The target is the fimbrial protein of Enterobacterales.

Target sequence: MKFSSKFLLGPLFLAPLMAMADAPQSPATATASINVSAEVAGSVALLSADSNHLSDMQLQYSPAKGLEEAKQSVKIATNDSTHGVDVSLVEPLKLTDSASNKSVDMTVLLGSKVLGTPSQHFAAAQFNNGETQPMDLIIKQTKPGTLDAGNYEGRLNIVLTQSTNT

Starting antibody Fv: VH: EVQLVESGGGLVKPGGSLKLSCAASGFTFSEYFMSWVRQTPEKRLEWVAMIYSGGDSTYYPDSVKGRFTISRDNAKNTLYLQMSSLRSEDTAMYYCARLNAAGFFKYWGQGTLVTVSA VL: DIQMTQSPASQSASLGESVTITCLASQTIDSDLAWYQQKPGKSPQLLIYAASNLADGVPSRFSGSGSGTKFSFKISSLQAEDFVSYYCQQYYDPPFTFGGGTKLEIK

In silico complex, binder last:
Amino acid sequence: MKFSSKFLLGPLFLAPLMAMADAPQSPATATASINVSAEVAGSVALLSADSNHLSDMQLQYSPAKGLEEAKQSVKIATNDSTHGVDVSLVEPLKLTDSASNKSVDMTVLLGSKVLGTPSQHFAAAQFNNGETQPMDLIIKQTKPGTLDAGNYEGRLNIVLTQSTNT
Amino acid sequence: EVQLVESGGGLVKPGGSLKLSCAASGFTFSEYFMSWVRQTPEKRLEWVAMIYSGGDSTYYPDSVKGRFTISRDNAKNTLYLQMSSLRSEDTAMYYCARLNAAGFFKYWGQGTLVTVSA
Amino acid sequence: DIQMTQSPASQSASLGESVTITCLASQTIDSDLAWYQQKPGKSPQLLIYAASNLADGVPSRFSGSGSGTKFSFKISSLQAEDFVSYYCQQYYDPPFTFGGGTKLEIK
Repeated sequence: MKFSSKFLLGPLFLAPLMAMADAPQSPATATASINVSAEVAGSVALLSADSNHLSDMQLQYSPAKGLEEAKQSVKIATNDSTHGVDVSLVEPLKLTDSASNKSVDMTVLLGSKVLGTPSQHFAAAQFNNGETQPMDLIIKQTKPGTLDAGNYEGRLNIVLTQSTNT
Repeated sequence: EVQLVESGGGLVKPGGSLKLSCAASGFTFSEYFMSWVRQTPEKRLEWVAMIYSGGDSTYYPDSVKGRFTISRDNAKNTLYLQMSSLRSEDTAMYYCARLNAAGFFKYWGQGTLVTVSA
Repeated sequence: DIQMTQSPASQSASLGESVTITCLASQTIDSDLAWYQQKPGKSPQLLIYAASNLADGVPSRFSGSGSGTKFSFKISSLQAEDFVSYYCQQYYDPPFTFGGGTKLEIK
């Protein structure tokens, strides 16, 4: 894909790319990069499944479908597994292309719970020896679909708090 | 691909015992919590046991506590359910299921039928 | 224990219609609810998790909603293969409990 901006320098899109043929006339490339961080409150942490630091996540773009989901295997660790852990986001995740100011809403799942500013409860029974089993941290477009060309970036901040409930 | 294959079901008299097995493949068995879920002739689904990934802790609902023992052999990738003091109400299809970290079941075996009858 | 009350126990409908199945929890379970489909002679198959999220490969005619204690599962534009059984399950706290099931029958 090498059709580029209108700075007169690039070749033009071929007309009727969407007629019927397999002509790839939408050469847009979208990439998404997400920093992942966790705020630790007390003796609670979000770790990679092998007990290392979380990785930044890069979502791959499919011209037919939009952003493919990205996932990372993680676990929650706590020093006090007699109470559960509450998990929330500091703010809803959006990826923004700074050049156009276009953005896309992202859904974040942790262990198949949808994270948002309201907290999600991981019950004490889900912890063995202070840790959950491995679970997926998944980031995907809230509404599937293609994006305009751009470089979409965002920051995911996850807050984990020792619950007062079991 | 995740596969779970149960075996060991059959006909047993009330008060009898039976041990079910579940062979697991396609994933790192020792990292996951596992469960047994049963389906009665009335088609009710009942969770009957959970075992933590290391096999060090278990959980049972009251209906089977003290009569059923879940265990695992992580070296053989095998889950077990030892059933004792069987009653007619234990008649069911018994499924091996991998427990998701949230608590639901995406991966199920085909089931093995246990019939408790005089 | 958390009790799940699923209704109706059975439902007749025609191809192309829509149906809604309801589960009530005896206490709040946040959004920790899954929906399963079970074809005759097969094990349950996950359709929906977290009350409203479709599992991979599940057609968009299936949907779920709700939080707290009341949950709904809807099938739009019923297809022939949809006339099977459906179950909800809470995973908020053990013991993990299921609804009583709904058998969907073709009219």

All structures and effects on binding described here are computed predictions, not laboratory measurements.

The first candidate carries H:S57W in CDR-H2 (each chain is numbered sequentially; H: and L: mark the binder's heavy and light chains, and target residues have no prefix). H:Ser57 only grazes Asn128. The prediction for this substitution is that binding goes down. The tryptophan cannot be placed reliably, so the contacts offer no explanation, and the starting design remains the running best.

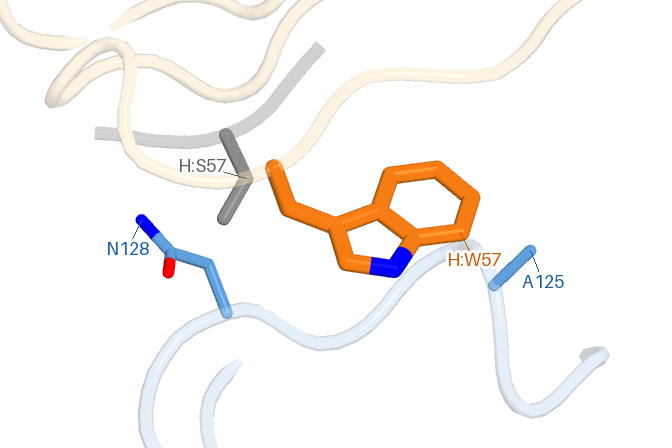
H:S57W is shown with Ala125 and Asn128, with the old side chain in gray, the new one in orange and target residues in blue. Throughout, dashed lines are the polar contacts of just the one model drawn; the description keeps to bonds found in a majority of the models.

L:Y49L replaces a framework tyrosine that rests against Ser112. As modeled, it appears to enhance binding. The leucine keeps the Ser112 contact, which suggests that a smaller aliphatic group fits this target loop better than an aromatic ring. The substitution is carried forward.

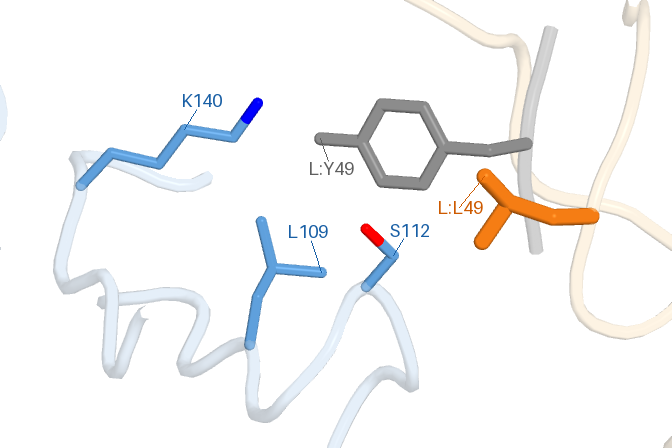
L:Y49L is shown with Leu109, Ser112 and Lys140.

In CDR-H3, H:Phe104 also lies against Ser112. Were the binder to take on H:F104L, the expected result would be a large improvement in binding. The leucine still meets Ser112, while H:Asn100 gains a hydrogen bond to that serine and recovers the backbone hydrogen bond to Gln133 seen in the starting design. Removing the ring probably lets CDR-H3 settle into a better bonding geometry, outweighing a new approach of L:Asp56 to the similarly charged Glu69. This candidate becomes the running best.

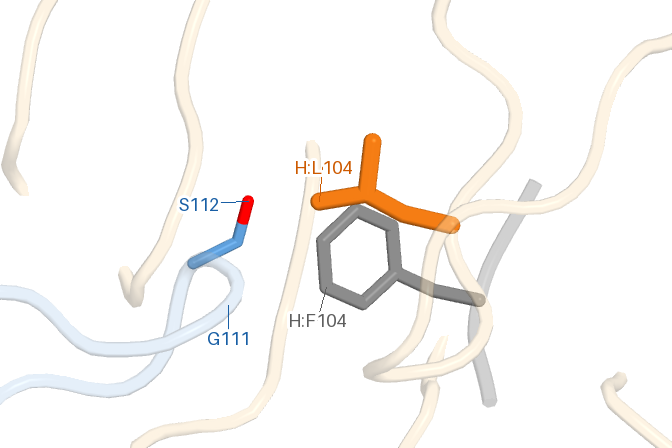
H:F104L is shown with Gly111 and Ser112.

The binder is next altered by H:E31K, which reverses the charge of a CDR-H1 residue in contact with Pro134. Its predicted grip on the target stays about as it was. The lysine retains that contact and adds a salt bridge to Asp50, perhaps worth little because water competes for both charges. H:Glu31 is kept.

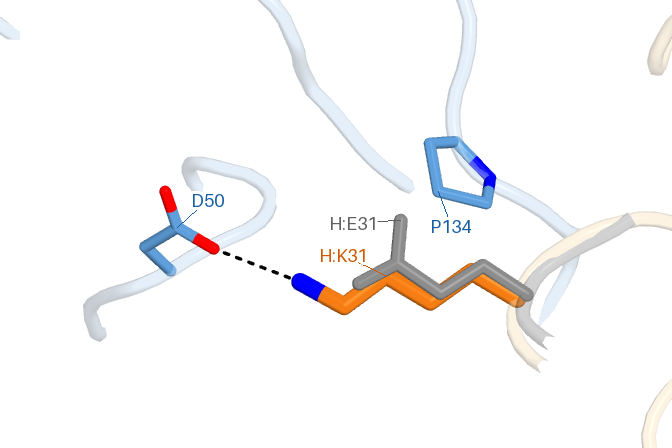
H:E31K is shown with Asp50 and Pro134.

H:Y32T shortens the neighboring CDR-H1 residue, which lightly brushes Gln133 and Pro134. Modeled in complex with the target, the variant is seemingly no different as a binder. The threonine keeps only a faint contact with Gln133, so the ring likely contributes little here. The running best is unchanged.

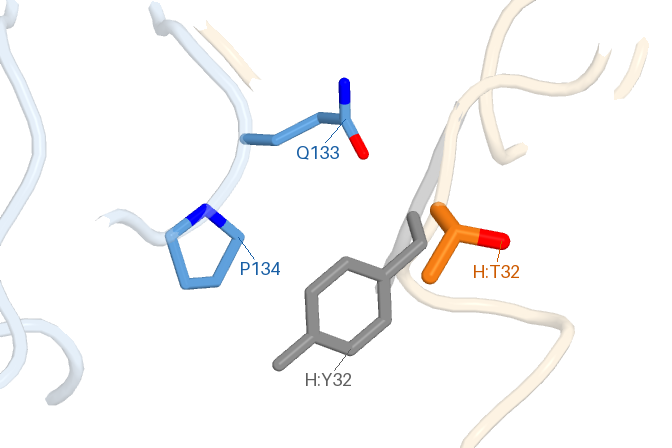
H:Y32T is shown with Gln133 and Pro134.

L:A50Y enlarges a CDR-L2 alanine that sits against Val114. The computed call is that binding is down. The tyrosine reaches Lys113, Val114 and Gln120 and hydrogen bonds to Gln120, so the contacts alone do not explain the loss. A bulky ring may be hard to accommodate beside the Ser112 loop, and L:Ala50 stays.

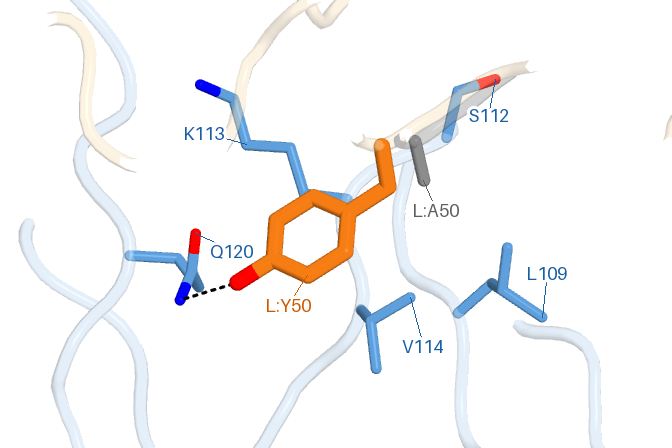
L:A50Y is shown with Leu109, Ser112, Lys113, Val114 and Gln120.

The next candidate combines H:F33L and H:Y52L. In CDR-H1, H:Phe33 lies against Gln126, Asn128 and Gln133, with a backbone hydrogen bond to Gln133. In CDR-H2, H:Tyr52 covers Ala125, Phe127 and Asn128 and hydrogen bonds to the Ala125 backbone. The modeled pair appears to impair binding severely and is not kept.

H:Leu33 loses Asn128, and H:Leu52 touches only Asn128. The H:Asp56 bond to Asn129, the H:Asn100 backbone bond to Gln133 and the L:Pro94 contact with Ala125 also disappear, although H:Ser53 now bonds to Asn128 and H:Tyr59 meets Ala125. Leucine presumably lacks the broad face and, at H:52, the hydroxyl that suit this surface, but this candidate cannot apportion the loss between the substitutions.

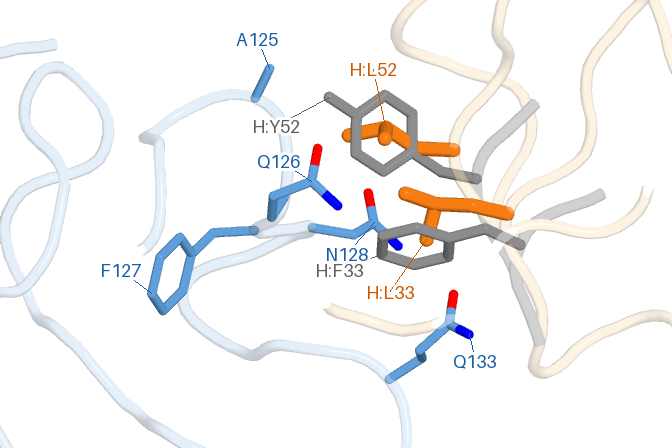
H:F33L and H:Y52L are shown with Ala125, Gln126, Phe127, Asn128 and Gln133.

H:G103D in CDR-H3 is paired with L:Y92Q in CDR-L3. Both original residues make only marginal contact, H:Gly103 with Gln126 and L:Tyr92 with His121 and Ala123. Were the binder to adopt both, the predicted result would be improved binding. H:Asp103 hydrogen bonds to Ser112, L:Gln92 just skims Ala123, and H:Ala102 trades Lys113 for Gln126. A carboxylate is a good partner for serine and plausibly helps, though neither substitution is tested alone. Both enter the running best.

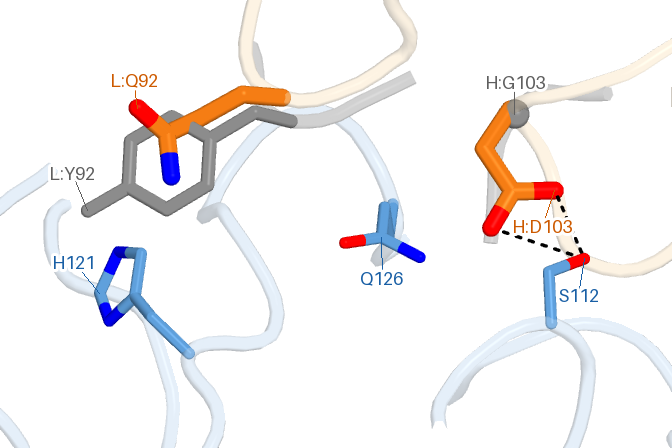
H:G103D and L:Y92Q are shown with Ser112, His121 and Gln126.

CDR-H3 is then altered by H:L99I and the reversion H:L104F. H:Leu99 bonds to Gln133 through its backbone, and H:Leu104 rests on Ser112. The binder's computed grip is greatly loosened. Both new residues preserve those contacts, but H:Asn100 loses its hydrogen bonds to Ser112 and Gln133, and H:Ala101 leaves Met135. The returning ring probably disturbs the loop, and the β-branched isoleucine may add strain. Neither substitution is retained.

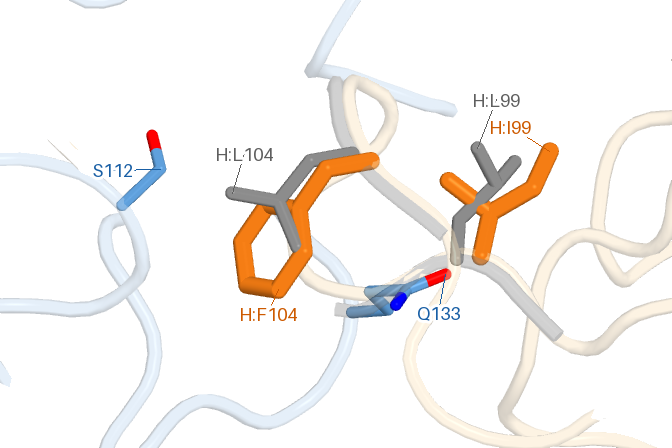
H:L99I and H:L104F are shown with Ser112 and Gln133.

Another candidate joins H:E31K to H:L104F, at positions that touch Pro134 and Ser112, respectively. In the modeled complex it is seemingly a weaker binder. Those contacts persist, with no salt bridge from H:Lys31 this time. H:Ala101 gains Gly111 and H:Lys106 nears the like charge of Lys71, while H:Asn100 again loses its bonds to Ser112 and Gln133. Because H:E31K alone was about neutral earlier, the phenylalanine is the likelier cause. The running best stands.

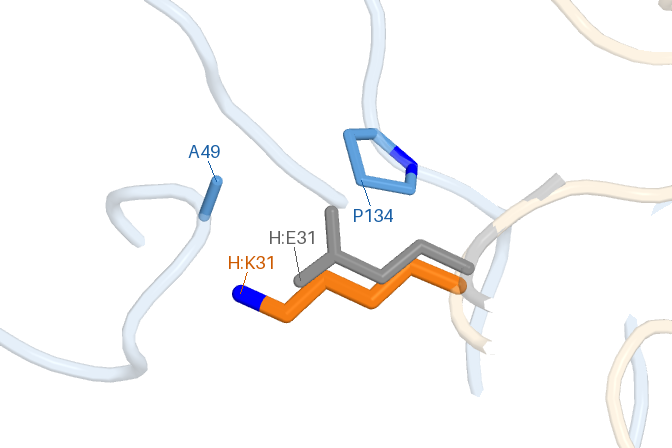
H:E31K is shown with Ala49 and Pro134.

H:F33L is now tried alone, removing the ring that contacts Gln126, Asn128 and Gln133. Here the prediction is that binding falls. The pose shifts, leaving the leucine against Ala125 and without the backbone bond to Gln133. H:Glu31 and H:Tyr32 exchange Pro134 contacts for hydrogen bonds to Gln133, and H:Tyr52 loses its bond to Ala125. The ring seems to hold the heavy chain in register, and H:Phe33 is kept.

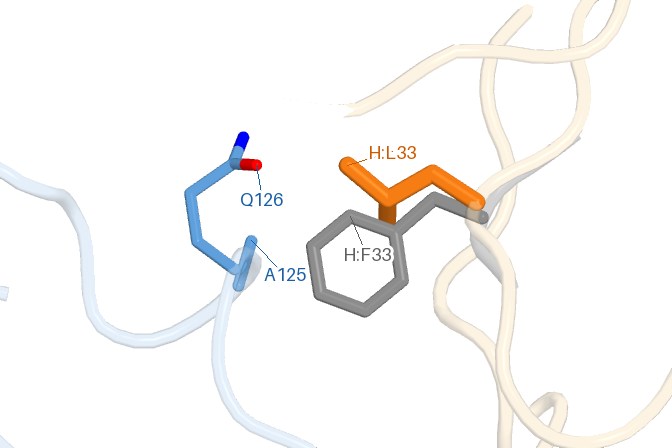
H:F33L is shown with Ala125 and Gln126, with the old binder overlaid on the new pose.

H:A102W places a large side chain in CDR-H3 where alanine touches Gln126. As modeled, it appears to strengthen binding. The tryptophan spans Ala123, Ala125 and Gln126, and the backbone hydrogen bond of H:Ala101 moves from Gln126 to Gln133. The small target alanines probably leave a nonpolar surface that the indole can cover, offsetting a lost contact between H:Tyr52 and Phe127 and the approach of H:Lys106 to Lys71. The substitution is carried forward.

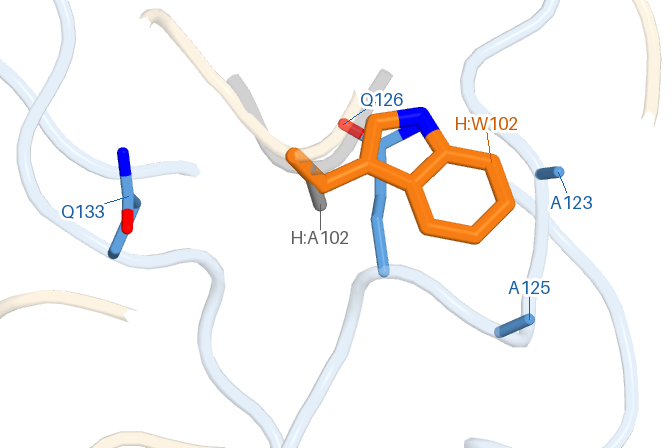
H:A102W is shown with Ala123, Ala125, Gln126 and Gln133.

In CDR-L2, L:Leu54 hydrogen bonds to Lys140 through its backbone. Were the binder to take on L:L54M, essentially no change in binding would be expected. Methionine keeps the bond, consistent with an interaction that needs no particular side chain. New hydrogen bonds from H:Asn100 to the Gly111 backbone and from L:Asn53 to Lys140 bring no evident benefit, and L:Leu54 stays.

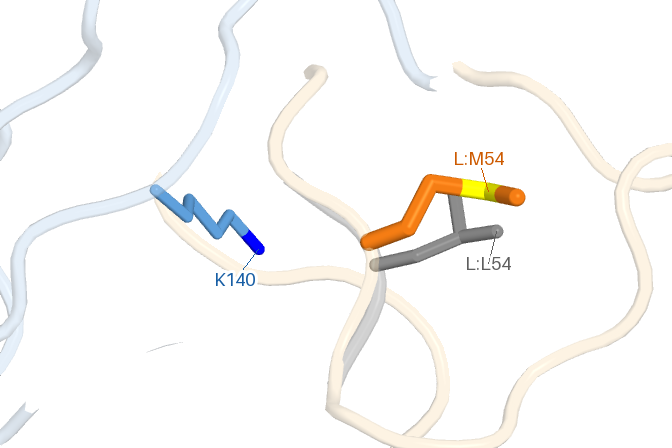
L:L54M is shown with Lys140.

The binder is altered by H:G54H, at a CDR-H2 glycine that scarcely reaches Asn128. Its predicted hold on the target remains much the same. The histidine only brushes Asn128 and Asn129, suggesting a peripheral position with room for a side chain but little to engage it. The substitution is not adopted.

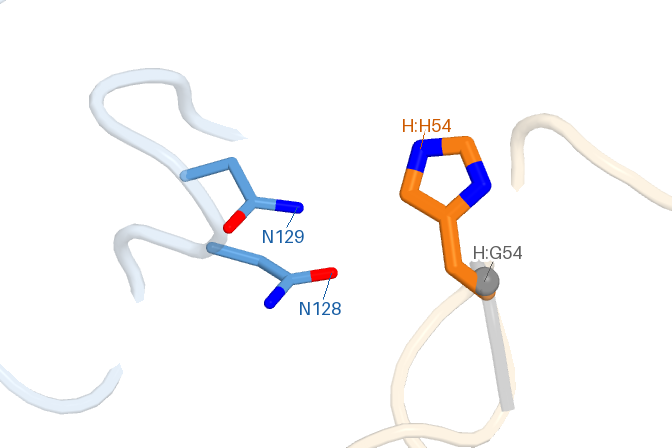
H:G54H is shown with Asn128 and Asn129.

The best design overall carries H:A102W, H:G103D, H:F104L, L:Y49L and L:Y92Q. It is predicted to bind far better than the starting design, and its interface is modeled with confidence.

Final sequence: VH: EVQLVESGGGLVKPGGSLKLSCAASGFTFSEYFMSWVRQTPEKRLEWVAMIYSGGDSTYYPDSVKGRFTISRDNAKNTLYLQMSSLRSEDTAMYYCARLNAWDLFKYWGQGTLVTVSA VL: DIQMTQSPASQSASLGESVTITCLASQTIDSDLAWYQQKPGKSPQLLILAASNLADGVPSRFSGSGSGTKFSFKISSLQAEDFVSYYCQQYQDPPFTFGGGTKLEIK

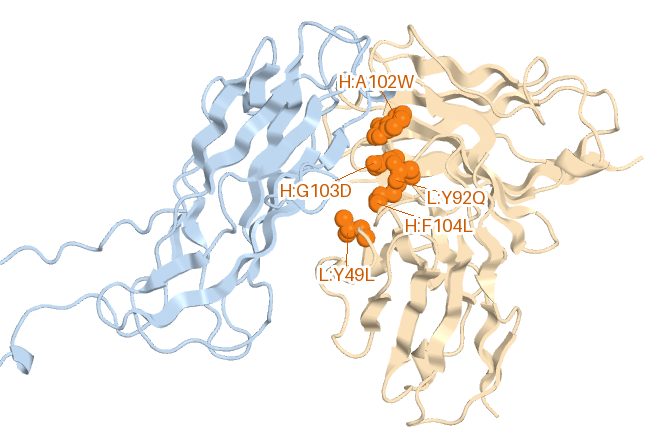
The whole final complex is shown with the target in pale blue, the binder in pale orange and the side chains that differ from the start as orange spheres.

On this target, the predictions favor compact side chains around the Ser112 loop and aromatic ones along the stretch from Ala123 to Asn128. At the loop, they prefer leucine at H:104 and L:49 and alanine at L:50. Polar partners complete that site: H:Asn100 and H:Asp103 bond to Ser112, L:Tyr91 bonds to its backbone, and L:Asp32 forms a salt bridge with Lys113. The benefit of H:Asp103 is seen only together with L:Gln92. Along the other stretch, the favored residues are H:Phe33, H:Trp102 and probably H:Tyr52, whose replacement is tested only in a pair. The backbones of H:Phe33 and of H:Leu99 through H:Ala101 anchor Gln133.

The predictions argue against crowding the Ser112 loop with rings at H:104, L:49 or L:50, trimming H:Phe33 to leucine with or without H:Tyr52, and placing tryptophan at H:57. The substitutions tried at H:31, H:32, H:54 and L:54 make little difference. An added salt bridge or hydrogen bond does not by itself raise predicted affinity, which seems to depend more on side chains that fit the local surface and preserve the bonding of CDR-H3.